Researcher: A tryptophan in a target loop, touched by both helices of our 65-residue minibinder, marks this site. The target is an ABM domain-containing protein from Pseudomonadota.

Target sequence: MSVLFAATPQPPYYAAIFTSLRTQTDQGYGEMAERMVELAGQQAGYLGAESTRDAEGFGITVSYWESEEAIRQWKHNAEHQIAQEKGHTTWYQHFELRIAKVERAYGKAR

Starting binder: SQEEEDKKQLDMLMDLRMQMFALLREDRAEQGASEEELEELWDQAMGAMDKFVAAFLAAAKKRRQ

Predicted complex (target, then binder):
Amino acid sequence: MSVLFAATPQPPYYAAIFTSLRTQTDQGYGEMAERMVELAGQQAGYLGAESTRDAEGFGITVSYWESEEAIRQWKHNAEHQIAQEKGHTTWYQHFELRIAKVERAYGKAR
Amino acid sequence: SQEEEDKKQLDMLMDLRMQMFALLREDRAEQGASEEELEELWDQAMGAMDKFVAAFLAAAKKRRQ
């Protein structure tokens, strides 16, 4: 079976729920620098993520975390990733981020 | 296709980075940053996003060869 589903532990844990509408554009793809960049390292307390996006650019991505502290440490890492130069591409028209505590979880084995 | 899988992964990783940047922005707003300061922060976050997307696409292209 695919890796579409996060392998979350028994609750409780936390979810960051990101709902967004992408800008319909490929303006930023073809002209950026070609440096290799290390793709996402594992963040302490990260439990996985699930994501989907439709052809219209509407999408939902949920990340799962052991604790609010893990989310705060993730935020701290953002401070080290901010570029000194302004961005040139508008990637998102709108987004919402919601932080929730997952108290109960149920599933069906396949 | 590999290109479709790379695009789905890129989309998810972009969204995860946006979550991180949104959390940072909210934190700075709570600490009293002005609207101008928040706008600058967001511009810088988008700069980081531009660089990330470019690097991802370059790496994905190499893997497909």

Modeller: Every structure and outcome we discuss is a model's prediction, plausible but unconfirmed by experiment. Each trial makes substitutions in the best binder so far, the parent, and is compared with it.

Researcher: The first is aspartate 50 to tyrosine, in helix 2. The aspartate hydrogen-bonds to that target tryptophan, Trp91, and the backbone of His88.

Modeller: It comes out ahead in the prediction and becomes the parent. The tyrosine rests against target Met32 and Trp91, suggesting that this patch suits a ring better than a small charged group.

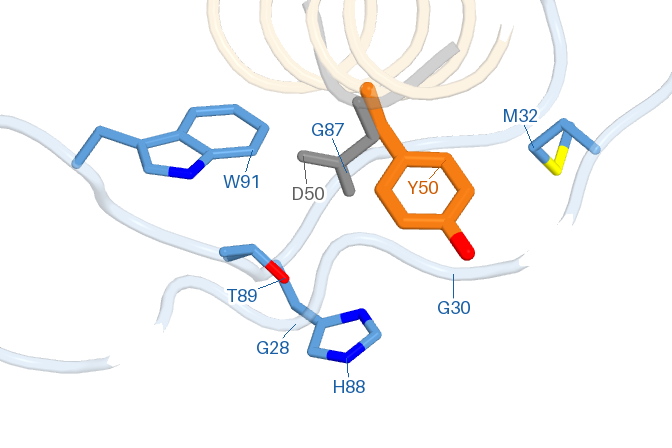
Aspartate 50 to tyrosine near target Met32 and Trp91, with the old side chain gray, the new one orange and target residues blue. Each close-up shows one of several predicted models, with close polar atoms joined by dashes; some don't hold up in repeat predictions, and the text doesn't count them.

Researcher: And its neighbour, lysine 51 to histidine? The lysine only grazes target Ala83.

Modeller: The prediction is about level, so the parent stays. Histidine hydrogen-bonds to target Arg35 and Glu85, without evident benefit.

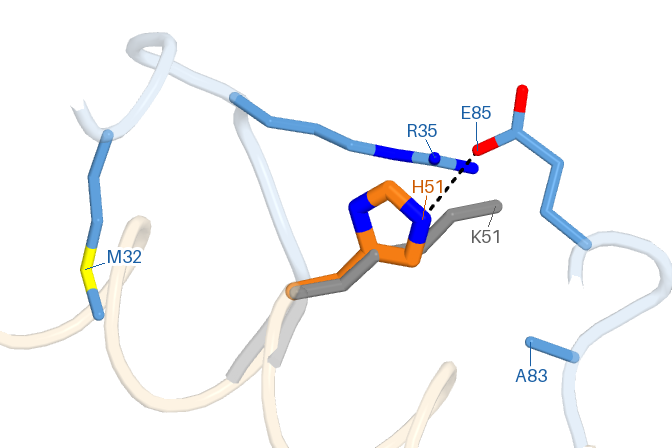
Lysine 51 to histidine, with target Arg35, Ala83 and Glu85.

Researcher: In helix 1, what about methionine 14 to glutamate? The methionine lies against target Trp91.

Modeller: That is expected to be a weaker binder. Glutamate forms a salt bridge with target Arg22 and hydrogen bonds to Tyr29 and Trp91, but these probably fail to repay the cost of taking a charge out of water and losing nonpolar packing.

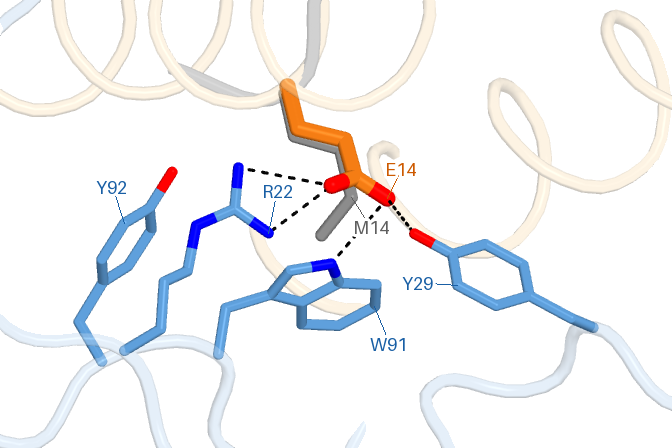
Methionine 14 to glutamate, with target Arg22, Tyr29 and Trp91.

Researcher: Next come methionine 20 to arginine, leucine 57 to tyrosine and alanine 58 to tyrosine. On the target, the methionine touches Trp74, Ala78 and Gln81, the leucine Tyr29, and the alanine Glu34.

Modeller: Together they come out behind in the prediction. Arginine keeps the methionine's partners, binder Tyr57 has no settled contact, and binder Tyr58 meets target Ala33. Lost packing or a partly buried charge could be responsible.

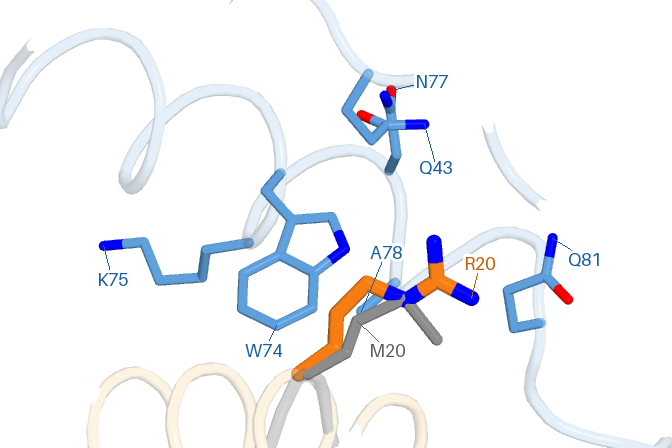
Methionine 20 to arginine, with target Trp74, Ala78 and Gln81.

Researcher: What of methionine 20 to glutamine, alanine 22 to leucine and aspartate 43 to glutamate? The methionine sits as before, the alanine touches target Phe95, and the aspartate meets target Lys86 and bonds to Gly87, backbone to backbone.

Modeller: By the model, this design is more likely to bind, and all three carry forward. Glutamine hydrogen-bonds to the backbone of target Trp74, leucine reaches target Phe18, Phe95 and Leu97, and glutamate adds target His88. Filling the hydrophobic patch on the strands plausibly helps, though no substitution is isolated.

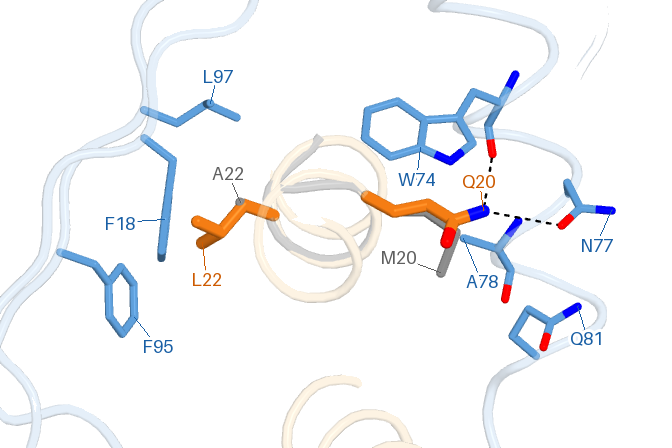
Methionine 20 to glutamine and alanine 22 to leucine, with target Phe18, Trp74, Phe95 and Leu97.

Researcher: How does leucine 13 to glutamine fare? This helix 1 leucine has no consistent partner.

Modeller: It is expected to be a stronger binder and becomes the parent. Glutamine lies along target Leu39 and hydrogen-bonds to the backbone of Ala40. Binder Leu16 and Phe52 also gain contacts there, so it may help seat that edge of the interface.

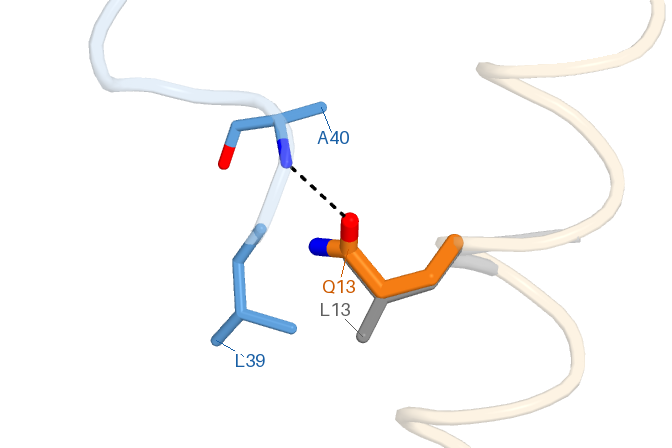
Leucine 13 to glutamine, with target Leu39 and Ala40.

Researcher: Now take that glutamine 13 to valine, with glutamine 19 to methionine and glutamine 44 to serine. Binder Gln19 sits among target Ala16, Phe18, Trp74 and Leu97, hydrogen-bonding to Ser63 and the Thr61 backbone. Binder Gln44 touches target Ile82 and the Ala83 backbone.

Modeller: The prediction puts this behind the parent. Valine loses the contacts at position 13, methionine packs without hydrogen bonds, and serine trades target Ile82 for hydrogen bonds to Ala83 and Lys86. Any of those losses might matter.

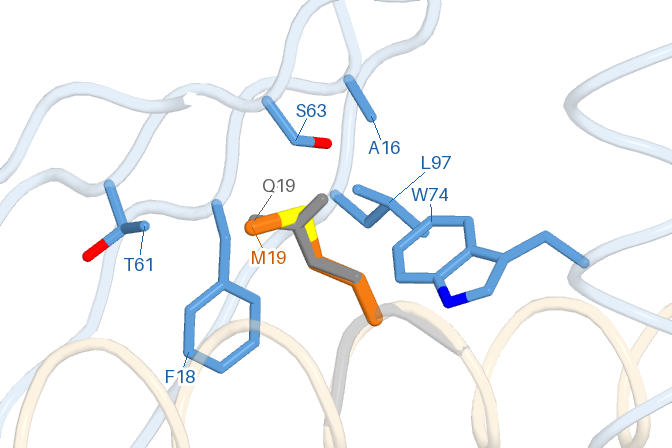
Glutamine 19 to methionine, with target Phe18, Thr61, Ser63 and Trp74.

Researcher: What about leucine 22 to methionine, alanine 55 to phenylalanine and alanine 58 to valine? The leucine occupies the patch around target Phe95, and both alanines touch target Met32.

Modeller: Binding is less likely, by the model. Methionine keeps the patch and adds target Glu96, phenylalanine meets target Met36 and Val37, and valine meets target Glu34. Packing at target Leu39 and Ala40 is lost, perhaps because the added bulk shifts the fit.

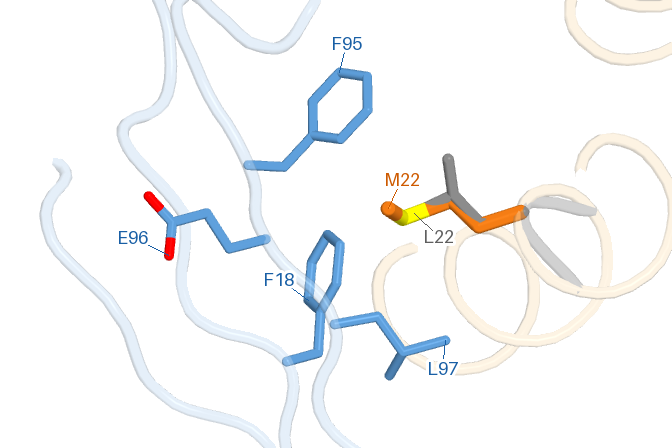
Leucine 22 to methionine, with target Phe18, Phe95, Glu96 and Leu97.

Researcher: And leucine 16 to phenylalanine? From the middle of helix 1, the leucine touches target Ala40 and Thr61.

Modeller: A weaker binder is expected. The ring reaches target Tyr46, Ser63, Trp65 and Trp74, while binder Gln13 and Arg17 lose their bonds to the target backbone. Accommodating it seems to dislodge its neighbours.

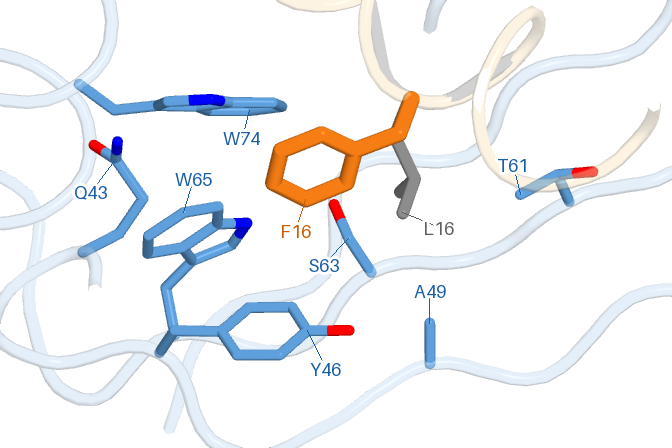
Leucine 16 to phenylalanine, with target Tyr46, Ser63, Trp65 and Trp74.

Researcher: Consider leucine 24 to lysine, glutamate 43 to histidine and methionine 49 to leucine. On the target, the leucine covers Ala78, Glu79 and Ile82, the glutamate salt-bridges Lys86, and the methionine touches Trp91.

Modeller: This comes out far behind in the prediction. Lysine retains only target Glu79, histidine loses the salt bridge, and the new leucine still touches target Trp91. Losing both hydrophobic cover and a charge pair is a likely explanation.

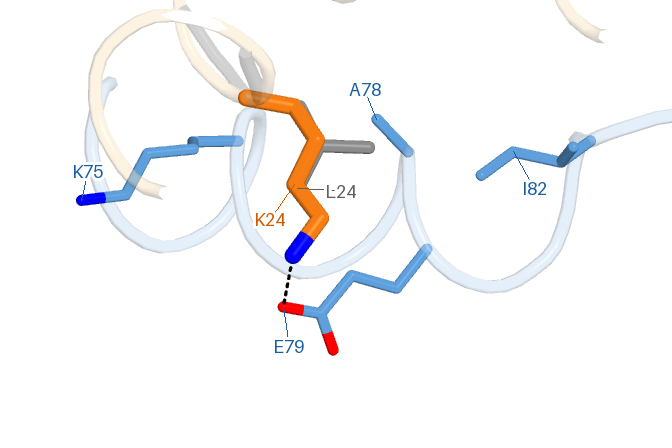
Leucine 24 to lysine, with target Ala78, Glu79 and Ile82.

Researcher: What happens with aspartate 11 to tyrosine, aspartate 15 to leucine and glutamate 43 to aspartate? The originals salt-bridge target Arg22, Arg53 and Lys86, respectively. Binder Asp15 also touches target Phe18 and hydrogen-bonds to Thr61 and Tyr92.

Modeller: The model finds this far less likely to bind. It cannot place the binder reliably, so there are no new contacts to explain why.

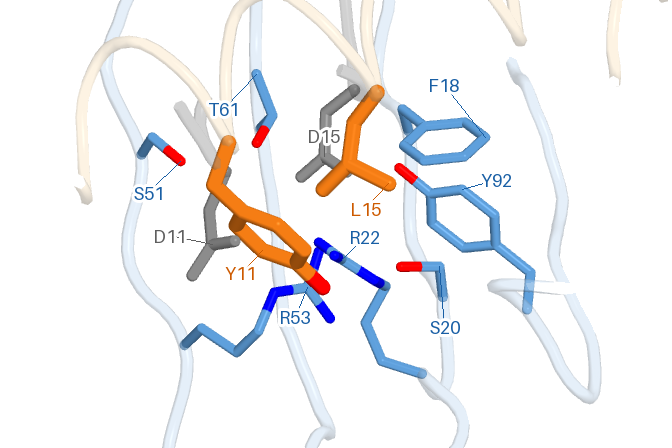
Aspartate 15 to leucine and aspartate 11 to tyrosine, overlaid on the parent's pose near target Arg22, Arg53 and Tyr92.

Researcher: And arginine 28 to tyrosine? Late in helix 1, the arginine forms a salt bridge with target Glu79.

Modeller: Predicted binding is about the same, and the parent stays. Tyrosine merely brushes that glutamate, so the bridge appears dispensable.

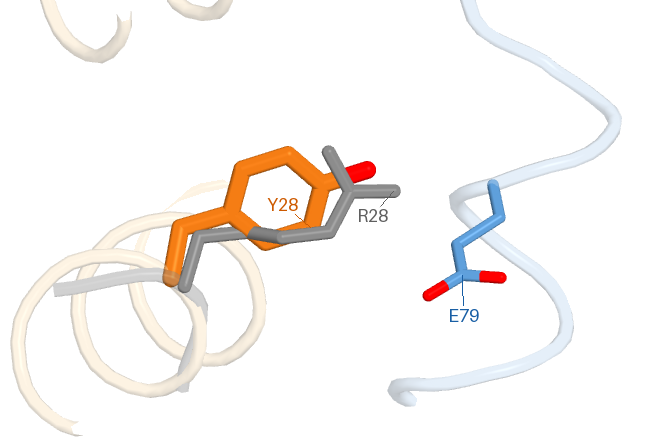
Arginine 28 to tyrosine, beside target Glu79.

Researcher: What about glutamine 19 to leucine? The glutamine hydrogen-bonds to target Thr61 and Ser63 in an otherwise hydrophobic pocket.

Modeller: It falls behind in the prediction. Leucine keeps the nonpolar partners but cannot make those bonds, and binder Leu22 and Leu23 lose some packing. Both its chemistry and its branched shape may suit the pocket less.

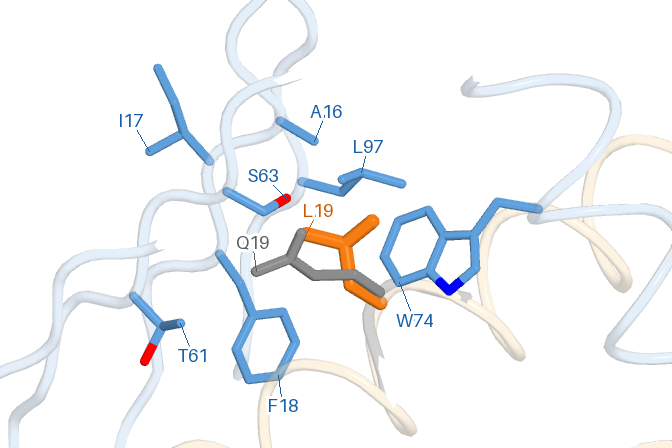
Glutamine 19 to leucine, with target Phe18, Thr61, Ser63 and Trp74.

Researcher: Next are glutamine 9 to isoleucine, aspartate 15 to glutamate and alanine 48 to leucine. On the target, the glutamine skims Leu39, the aspartate bonds to Arg53, Thr61 and Tyr92, and the alanine touches Ile82.

Modeller: This is expected to be a much weaker binder. Isoleucine finds no lasting partner, leucine meets target Gln81, and glutamate adds target Ser20 and Arg22. Binder Arg17 and Gln20 lose hydrogen bonds to the target helix, so extra bulk at position 15 or 48 may disturb the fit.

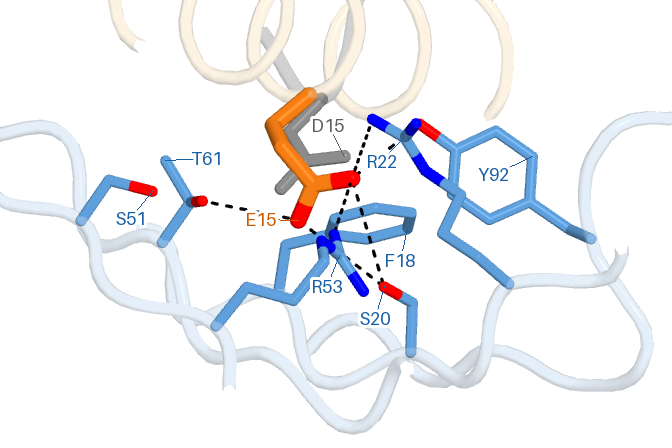
Aspartate 15 to glutamate, with target Ser20, Arg22, Arg53 and Tyr92.

Researcher: How about arginine 17 to lysine, glutamine 19 to methionine and tryptophan 42 to tyrosine? The arginine hydrogen-bonds to target Gln81 and the Glu38 backbone, the glutamine occupies its pocket, and the tryptophan touches target Phe95.

Modeller: They come out roughly even in the prediction and are not kept. Lysine and tyrosine preserve the old contacts, while methionine fills the pocket without hydrogen bonds. A flexible chain may compensate for those bonds, unless the other substitutions mask a cost.

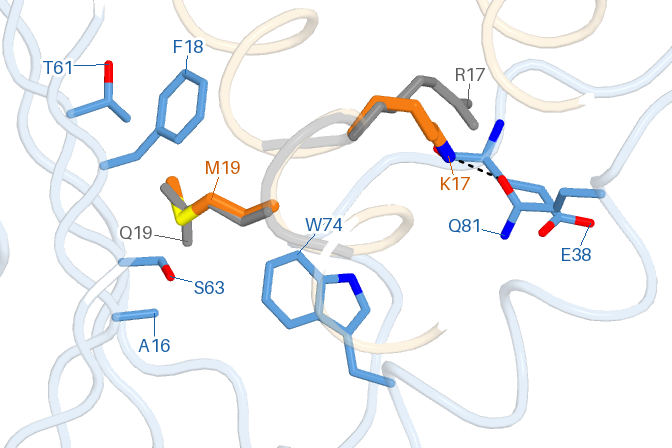
Glutamine 19 to methionine and arginine 17 to lysine, with target Glu38, Ser63, Trp74 and Gln81.

Researcher: What does aspartate 15 to alanine do, given the aspartate's bonds to target Arg53, Thr61 and Tyr92?

Modeller: By the model, it is about as likely to bind, and the parent stays. Alanine loses those bonds but still touches target Phe18 and Thr61, while binder Asp11 takes over the bridge to target Arg53. Small size may matter more here than charge.

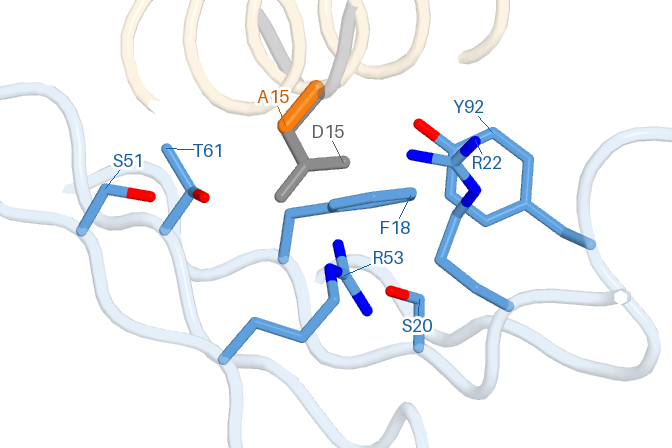
Aspartate 15 to alanine, with target Phe18, Arg53 and Thr61.

Researcher: And aspartate 11 to tyrosine, aspartate 15 to tryptophan and alanine 55 to tryptophan? The aspartates pair with target Arg22 and Arg53, and the alanine touches target Met32.

Modeller: The prediction puts this far behind, with no trustworthy placement of the binder. Crowding and the removal of both acids are plausible causes, but neither is isolated.

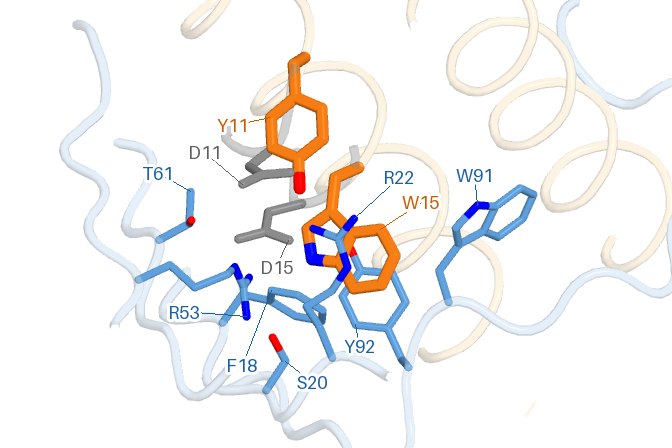
Aspartate 15 to tryptophan and aspartate 11 to tyrosine, overlaid on the parent's pose near target Arg22, Arg53 and Tyr92.

Researcher: What of arginine 17 to lysine, arginine 28 to tyrosine and alanine 45 to methionine? On the target, the first arginine bonds to Glu38 and Gln81, the second pairs with Glu79, and the alanine scarcely reaches Ile82.

Modeller: This comes out ahead in the prediction and becomes the parent. Lysine keeps the hydrogen bonds, tyrosine leans on and hydrogen-bonds to target Glu79, and methionine settles against target Ile82. The first two appeared in neutral trials, which points toward the methionine's hydrophobic contact, but the gain could require the combination.

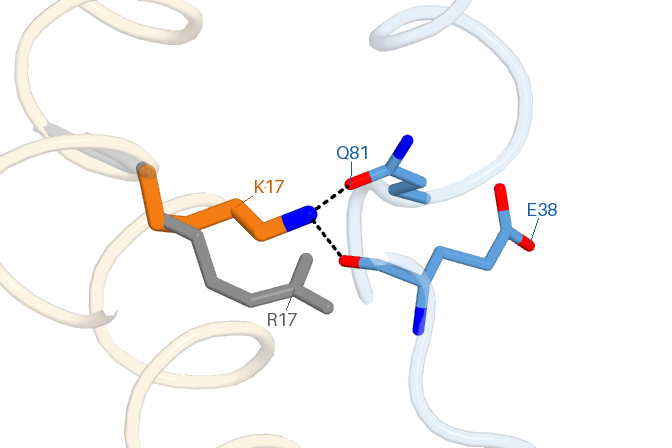
Arginine 17 to lysine, with target Glu38 and Gln81.

Researcher: Which design is best overall?

Modeller: That one, which is expected to be a much stronger binder than the start. It carries Gln13, Lys17, Gln20, Leu22, Tyr28, Glu43, Met45 and Tyr50.

Its sequence is: SQEEEDKKQLDMQMDLKMQQFLLLREDYAEQGASEEELEELWEQMMGAMYKFVAAFLAAAKKRRQ

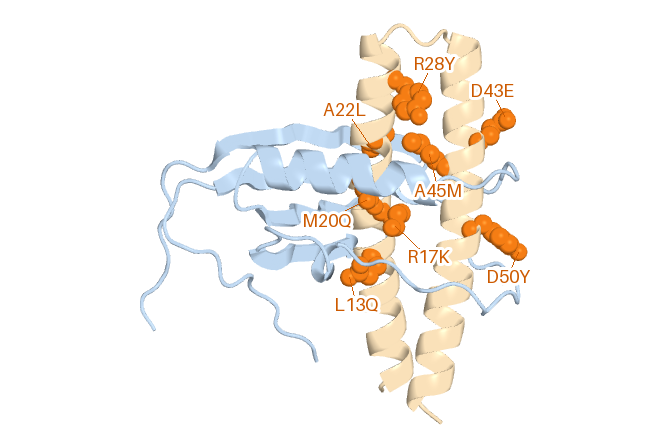
The final complex, with the target pale blue, the binder pale orange and side chains that differ from the start as orange spheres.

Researcher: So what does this target want from a binder?

Modeller: On helix 1, the predictions favor moderately sized nonpolar side chains: methionine at 14 against target Trp91, and leucines at 16, 22 and 24 against target Thr61, Phe95 and Ile82. Glutamine suits 13, 19 and 20, though methionine may be tolerated at 19. Position 15 seems best kept small, with an acid at 11 or 15 facing the target's arginines.

On helix 2, they favor tyrosine at 50 beside target Trp91 and, less certainly, methionine at 45 against target Ile82 and glutamate at 43 near target Lys86.

They argue against glutamate at 14, phenylalanine at 16 and leucine at 19 and, from combined substitutions only, against bulk at 11 and 15 or lysine at 24. Extra polar contacts alone do not reliably improve predicted binding; a side chain also has to fit without displacing its neighbours.